Q: The target is an SRPBCC family protein from Micrococcaceae, possibly one domain of it: MGANTAFTVTEQVYVPPARAWALLTDWAAAPAWMPDVSEMHAEGPLAVGQTIDFHSQGHDRSCTVSQLDVGRSITIASSQGDVQAYYRYELDGDGGATRLTLTADVVISEELAGMADQIRTAMAEADSGQLAGFKRFAEAAP

The starting antibody Fv, numbered sequentially along each chain, is: VH: EVQLVESGGGLVQPGGSLRLSCAASGFTYDFAVMSWVRQAPGKGLEWVATINEDYNLKYYLDSVKGRFTISRDSSKNTLYLQMNSLRAEDTAVYYCAPYAAKYSGYWGQGTLVTVSS VL: DIQMTQSPSSLSASVGDRVTITCKASQNIKRLLAWYQQKPGKAPKTLIYLASNRQTGVPSRFSGSGSGTDFTLTISSLQPEDFATYFCLQHNSPPRTFGQGTKVEIK

Backbone model:
């Protein structure tokens, strides 16, 4: 676990990796499994540099695909001035199912270093349950 | 250029309430973390409250906890401090400022709160 | 809470003097310390952030040094506009705390 890591979580999702990938990257479906997201969309095909727009907790926000290995991993990056968050999803095949790992890293400016532990704790409290929601969503989909 | 303008101060009796506002203007905005700082007449600076709304984090000076509430309306680019159960020791000029010190010149001019019988 | 102790609480100096103000933290704050200048009736203004970084527009006669618990603001050649009160601030841990201030007055 790196020095900037807020959390790492793993879930066994009982759908094939190709299906899990399709659901994970279907931004329009994200509100069904992501806490506090009411809408999410992007223009064009999935690619590094793609902007994803979403509505969360009363705010219009955006994030960017910063790393992509189609079918295997994707990293979503966001910035809020002095706080830069990176959410990396990794998929491994496991006997017809998928092992899905989410690693959340945050880079915090030196001036906010005194708040860094609290920000990482808040990120973990808000988002470390995200994959359990994805598992329920993916396993319930036809 | 970003400007911060405080308002809502005034004379109030002990036990009373006031709501301070801090309006921000300008378009290069990355003030995710904002603070209220106060200065009693002839005294030094005292941190009062900090908000990082995106992570639902709020911090308060112990003597104001439970009485003061910091909040932000990002749609209006405005920071608030709701002050209830005011005491004489809350008498001060209240400034709003970004948390990060590198934003010099973005402190407001302050709004005076006087709590007096 | 981290206590910040400034020394001296006041000083008198002449234009051209070298002025040194110190700030001591009750525990290690790394370099998470800022220096502010405040003139009467005005809001504070940042001089130095992260112990030694001079803010844009701050004259080079102002410098900051230190890390850990002991920090210094130096004005190498005092100018008429430098007569003011100076505060340090730690932001290593909440709650953020200020030093009590150092008033620099004309001799």
């Amino acid at each position: 676990m790196g020095a900037n890591t807020a959390f790492t979580v793993t879930e066994q999702v009982y759908v094939p990796p190709a299906r899990a990938w399709a659901l994970l990257t279907d931004w329009a479906a994200a509100p069904a499994w992501m806490p506090d997201v009411s809408e999410m969309h992007a223009e064009g095909p999935l690619a590094v540099g793609q902007t994803i727009d979403f509505h969360s907790q009363g705010h219009d926000r955006s994030c960017t695909v910063s790393q992509l290995d189609v079918g295997r991993s994707i990293t979503i990056a966001s910035s809020q001035g002095d706080v830069q968050a990176y959410y990396r999803y990794e998929l491994d095949g496991d006997g017809g199912a998928t092992r899905l790992t989410l690693t959340a890293d945050v880079v915090i400016s030196e001036e906010l270093a005194g708040m860094a532990d609290q920000i990482r704790t808040a990120m973990a409290e808000a988002d470390s349950g995200q994959l359990a929601g994805f598992k329920r969503f993916a396993e319930a989909a036809p | 250029e970003v400007q911060l303008v405080e308002s809502g101060g005034g004379l109030v009796q002990p036990g009373g309430s006031l709501r301070l506002s801090c309006a921000a203007s300008g378009f290069t905005y990355d003030f995710a973390v904002m603070s209220w700082v106060r200065q009693a007449p002839g005294k030094g600076l005292e941190w009062v409250a900090t908000i990082n709304e995106d992570y639902n984090l709020k911090y308060y000076l112990d003597s104001v906890k439970g009485r003061f509430t910091i909040s932000r309306d990002s749609s209006k680019n405005t920071l608030y401090l709701q002050m209830n159960s005011l005491r004489a020791e809350d008498t001060a000029v209240y400034y709003c400022a970004p948390y990060a010190a590198k934003y010099s010149g973005y402190w407001g001019q302050g709004t005076l709160v006087t709590v007096s019988s | 809470d981290i206590q910040m102790t400034q020394s001296p609480s006041s000083l008198s100096a002449s234009v051209g003097d070298r002025v040194t103000i110190t700030c001591k933290a009750s525990q290690n704050i790394k370099r998470l310390l800022a220096w502010y200048q405040q003139k009467p009736g005005k809001a504070p203004k940042t001089l130095i952030y992260l112990a030694s970084n001079r803010q844009t527009g701050v004259p080079s006669r102002f410098s900051g040094s230190g890390s850990g618990t002991d920090f210094t603001l130096t004005i190498s050649s005092l100018q008429p506009e430098d007569f003011a009160t100076y505060f340090c601030l730690q932001h290593n841990s909440p709650p953020r705390t200020f030093g009590q201030g150092t008033k620099v007055e004309i001799k």

A: All structures and effects on binding here are computed from a model's view of the interface, and none is measured.

Q: What happens with A to K at VH position 101, H to G at VL 91 and N to T at VL 92?

A: Predicted binding is reduced, so the start remains the working design. VH A101 and VL H91 both hydrogen-bond to the target's E111, and H91 also rests against it, while VL N92 only grazes target G114. The variant cannot be placed reliably, but glycine has no side chain to replace histidine's, so a looser hold on E111 is plausible.

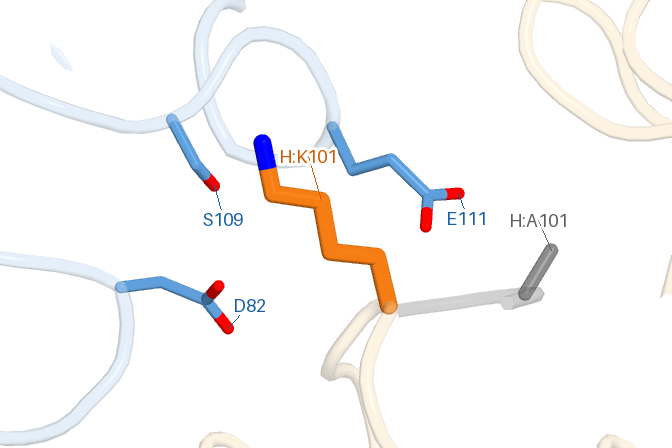
VH A to K at 101, overlaid on the earlier pose near target D82, S109 and E111, with the old side chain gray, the new one orange and target residues blue. Here and below, any dashes link polar atoms that lie close in one sampled model; some don't hold up in repeat predictions, and the text doesn't count them.

Q: What about S to T at VL 93?

A: Predicted binding is essentially unchanged, and the mutation is not kept. Serine just brushes target G114, and threonine makes no lasting contact. A hydrogen bond appears between VH Y103 and the backbone of target D82, without evident benefit.

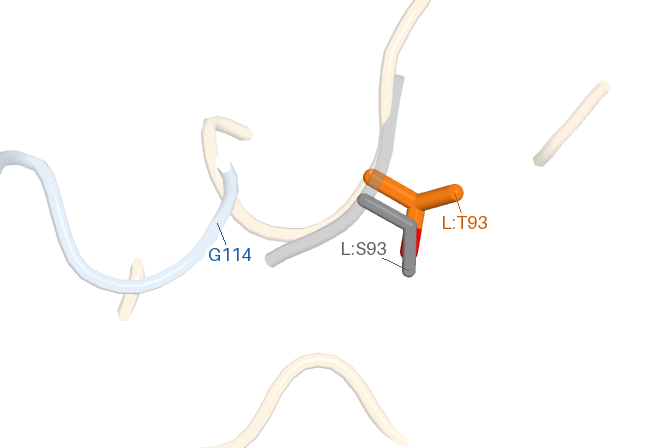
VL S to T at 93, beside target G114.

Q: And L to M at VL 50?

A: This reduces predicted binding, so leucine stays. In CDR-L2, it lies against the target's E110 and E111. With methionine the pose is uncertain; a branched side chain may fit those glutamates' carbon stems better than a longer, flexible one.

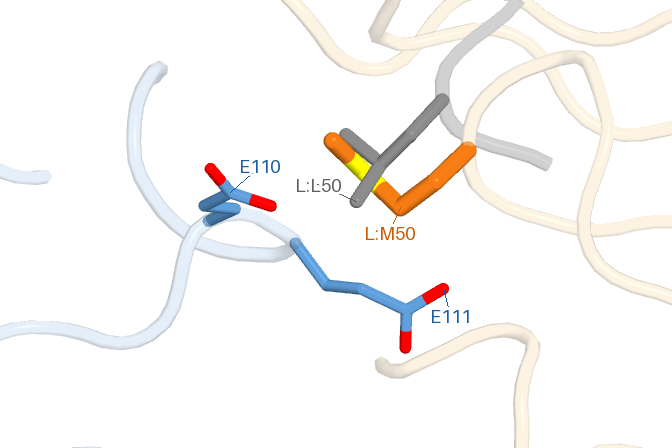
VL L to M at 50, with target E110 and E111.

Q: How does Y to P at both VH 55 and VH 99 fare, with N to T at VL 92?

A: Predicted binding is greatly reduced, and the variant is dropped. VH Y55 covers target V83, I119 and M123, and VH Y99 covers L112 and M115. No dependable pose emerges. Prolines probably cannot cover this hydrophobic surface and may distort the loops, though the mutations' separate effects are unknown.

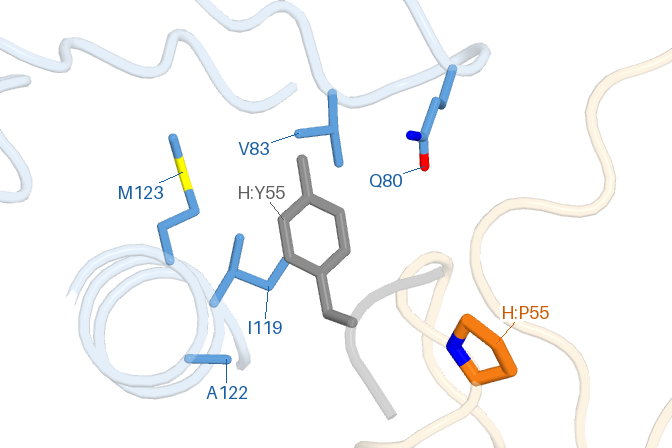
VH Y to P at 55, overlaid on the earlier pose with target Q80, V83, I119, A122 and M123.

Q: What comes of D to E at VH 54, Y to I at VL 49 and N to S at VL 92?

A: The variant is rejected, with predicted binding sharply reduced. VH D54 forms a salt bridge with target R61 and touches Q80, while the framework residue VL Y49 leans on target E111. The new arrangement is unresolved. Glutamate keeps the charge but may overreach, and isoleucine lacks tyrosine's broad face.

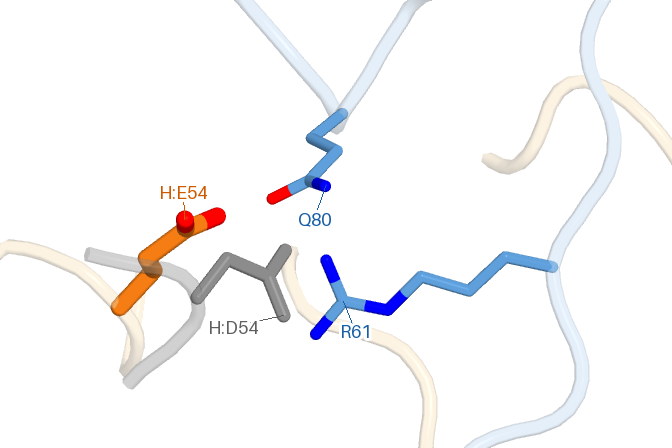
VH D to E at 54, near target R61 and Q80.

Q: Suppose D goes to A at VH 54, K to S at VH 102 and L to V at VL 33?

A: Predicted binding is reduced, and none is adopted. The VH mutations remove the charges that pair with target R61 and D82, respectively, while VL L33 has no regular target contact. Without a trustworthy pose, the loss of either salt bridge is only a possible cause.

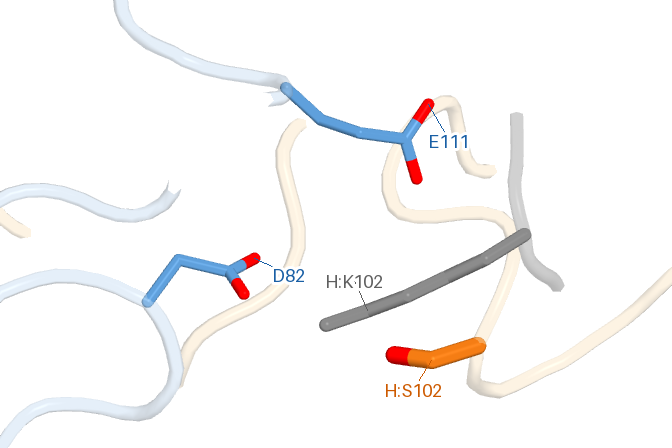
VH K to S at 102, overlaid on the earlier pose beside target D82 and E111.

Q: What does A to Y at VH 101 do?

A: It leaves predicted binding reduced, so alanine remains. This CDR-H3 residue bonds to target E111 through its backbone, which tyrosine could in principle do too. Yet the model finds no clear placement. Lysine here was also part of a losing variant, suggesting little room for bulk.

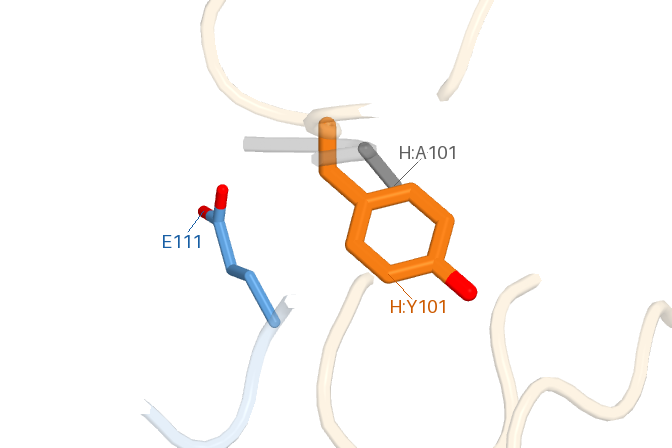
VH A to Y at 101, next to target E111.

Q: And N to L at VH 52?

A: Predicted binding is improved, and this becomes the working design. Asparagine in CDR-H2 only skims the target's helical M115 and I119, whereas leucine settles against I119. A nonpolar side chain of similar size probably suits this greasy patch better than an amide, which needs hydrogen-bond partners.

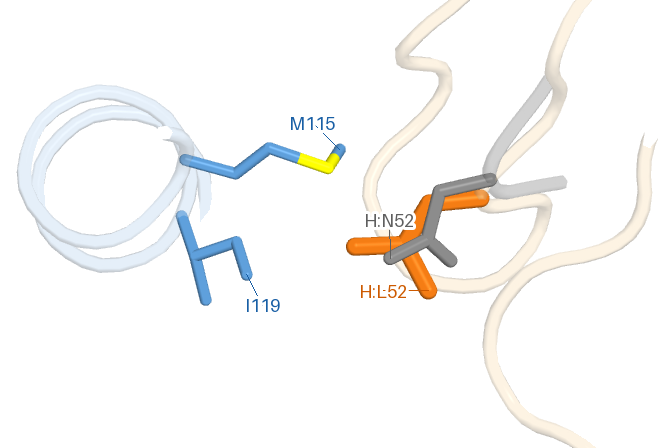
VH N to L at 52, facing target M115 and I119.

Q: What about V to R at VH 33, L to I at VH 57 and L to M at VL 50?

A: Predicted binding is heavily reduced, so the working design stands. VH V33 sits on target L112 and M115, an unpromising place for a long, charged arginine. VH L57 spans target Q118, I119 and A122, where isoleucine's different branching might fit poorly. The VL mutation was already unfavorable alone, and the uncertain pose leaves the blame undivided.

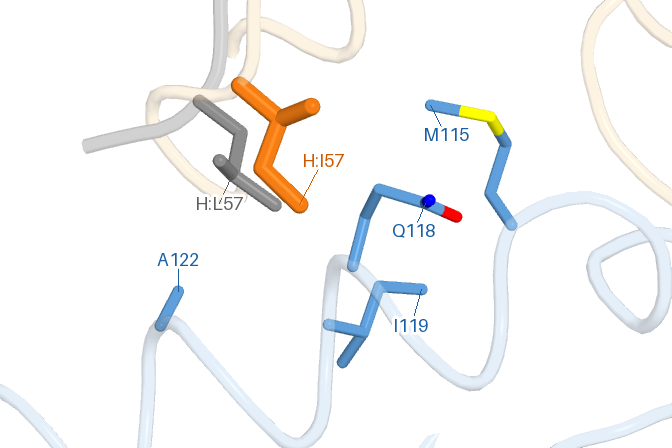
VH L to I at 57, with target M115, Q118, I119 and A122.

Q: How do F to Y at VH 31, A to D at VH 32 and V to P at VH 33 work together?

A: Predicted binding is about unchanged, and they are set aside. In CDR-H1, Y31 meets target S79, where phenylalanine only brushed Q80, and P33 keeps valine's contacts with target L112 and M115. VH D32 trades alanine's contacts with target Q80 and V83 for a hydrogen bond to the D82 backbone, but brings two negative charges together. Gains and costs may cancel.

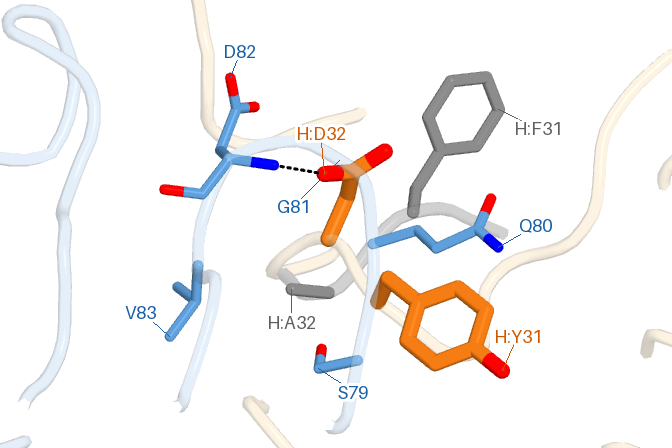
VH A to D at 32 and F to Y at 31, along target S79, Q80, G81, D82 and V83.

Q: What follows from D to L at VH 30, Y to K at VH 99 and L to Q at VL 32?

A: Predicted binding is reduced, and the working design is retained. VH K99 gains salt bridges to target D82 and E111 but abandons L112 and M115. VH 30 loses its backbone hydrogen bond with target G81, and VL 32 swaps contact with target A113 for a bond to the E110 backbone. VH A32 and A100 lose contacts too. The new polar pairings apparently do not repay these losses.

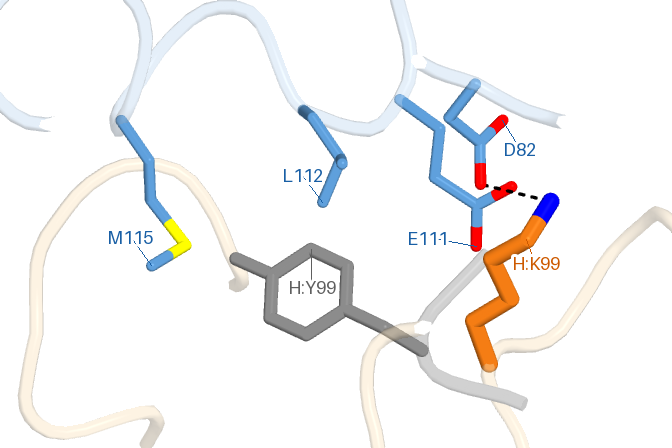
VH Y to K at 99, among target D82, E111, L112 and M115.

Q: What about V to P at VH 33, A to V at VH 100 and K to S at VH 102?

A: Predicted binding is improved, and all three join the working design. VH S102 gives up the salt bridge to target D82, but keeps the backbone bond to E111 and adds another hydrogen bond to it. VH Y103 now bonds to and lies against D82. VH V100 contacts E111 as alanine did, while VH P33 only grazes target L112. The reorganized CDR-H3 may explain the gain, though no mutation is isolated. Serine's earlier appearance in a losing variant evidently did not rule it out.

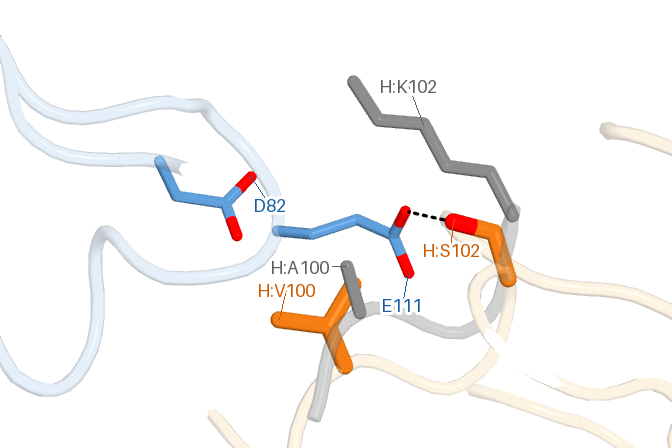
VH A to V at 100 and K to S at 102, with target D82 and E111.

Q: And F to Y at VH 31, L to V at VL 33 and P to Q at VL 95?

A: This set also improves predicted binding and is carried forward. VH 31 shifts from brushing target R61 to brushing Q80 and G81, and neither VL position holds a steady contact before or after. Elsewhere, VH Y59 and VL P94 gain contact with target Q118. The effect may be indirect, as the mutated residues' own contacts do not explain it.

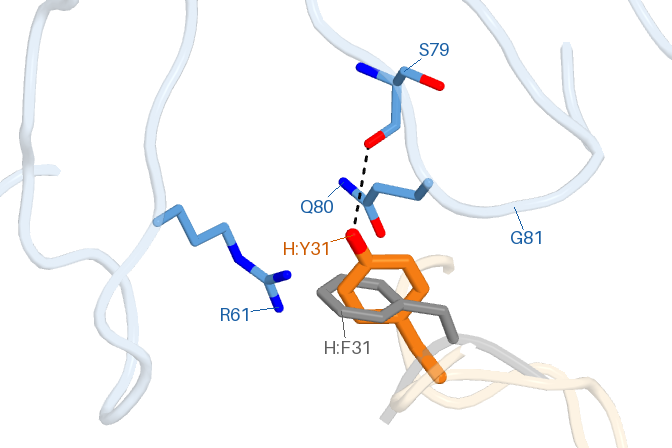
VH F to Y at 31, near target R61, S79, Q80 and G81.

Q: What happens with T to I at VH 28, S to T at VL 93 and R to Q at VL 96?

A: Predicted binding is effectively unchanged, so none is retained. VH 28 and VL 96 make no consistent target contact with either side chain, and VL T93, like serine, only skims target G114. These positions seem peripheral.

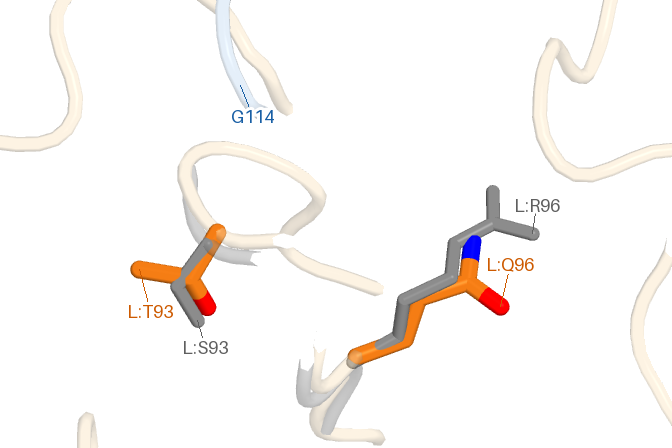
VL S to T at 93 and R to Q at 96, with target G114.

Q: What about Y to H at VH 31, L to M at VH 57 and S to K at VL 93?

A: With predicted binding reduced, the variant is discarded. VH H31 gains a hydrogen bond to target Q80, and VL K93 remains marginal. However, VH M57 touches only target Q118, losing I119 and A122, and VH Y59 leaves M115 and Q118. Thinner coverage of this helix is the likely cost, even though VH P33 gains contact with target L112 and M115.

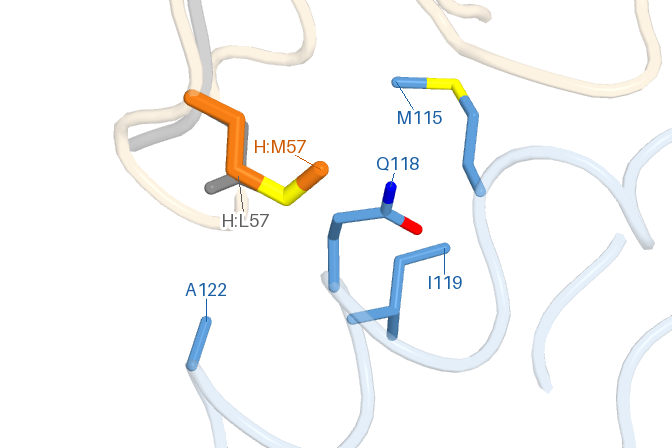
VH L to M at 57, against target M115, Q118, I119 and A122.

Q: And P to V at VH 33, S to M at VH 102 and N to S at VL 92?

A: Predicted binding is reduced, so the working design stays. VH V33 contacts target L112 more fully, and VL 92 still only grazes G114. VH M102 keeps the backbone bond to target E111 but, lacking a hydroxyl, loses the second bond. VH Y55 also loses target M123, and VL P94 loses M115. Any of these losses may contribute.

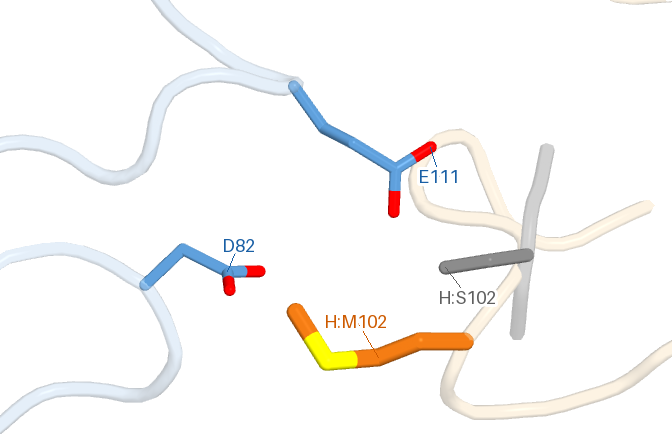
VH S to M at 102, beside target D82 and E111.

Q: Which design is best overall?

A: The working design, with predicted binding greatly improved over the start and a confidently modelled interface. It carries Y31, P33, L52, V100 and S102 in VH, and V33 and Q95 in VL: VH: EVQLVESGGGLVQPGGSLRLSCAASGFTYDYAPMSWVRQAPGKGLEWVATILEDYNLKYYLDSVKGRFTISRDSSKNTLYLQMNSLRAEDTAVYYCAPYVASYSGYWGQGTLVTVSS VL: DIQMTQSPSSLSASVGDRVTITCKASQNIKRLVAWYQQKPGKAPKTLIYLASNRQTGVPSRFSGSGSGTDFTLTISSLQPEDFATYFCLQHNSPQRTFGQGTKVEIK

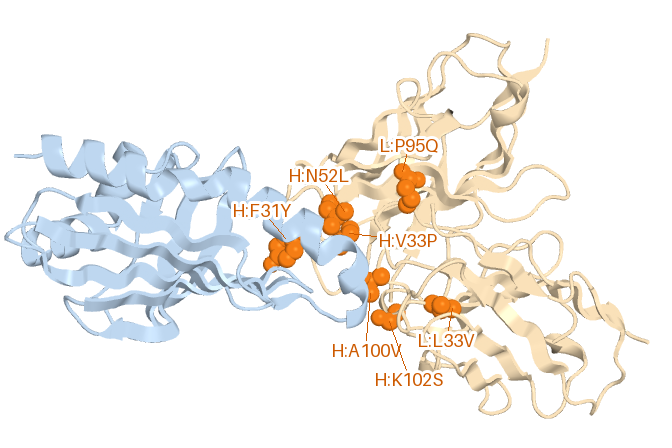
The final complex, with the target pale blue, the binder pale orange and side chains that differ from the start as orange spheres.

Q: What does this target want from a binder?

A: The predictions favor nonpolar and aromatic cover over the target's L112, M115, Q118, I119, A122 and M123. VH L52, Y55, L57, Y59 and Y99 supply it, helped by VL P94. Leucine at VH 52 is the one gain traced to a single mutation.

They also favor a close fit around target E111, with hydrogen bonds from VH A101, VH S102 and VL H91, and packing from VH V100, VL Y49 and VL L50. Around this, VH D54 pairs with target R61, VL R31 with E110, and VH Y103 bonds to D82.

The clearest things to avoid are bulk at VH 101 and methionine at VL 50. Combined mutations also argue, less directly, against replacing VH D54 or L57, swapping the tyrosines at VH 55 and 99 for proline, or trading hydrophobic cover for extra charge.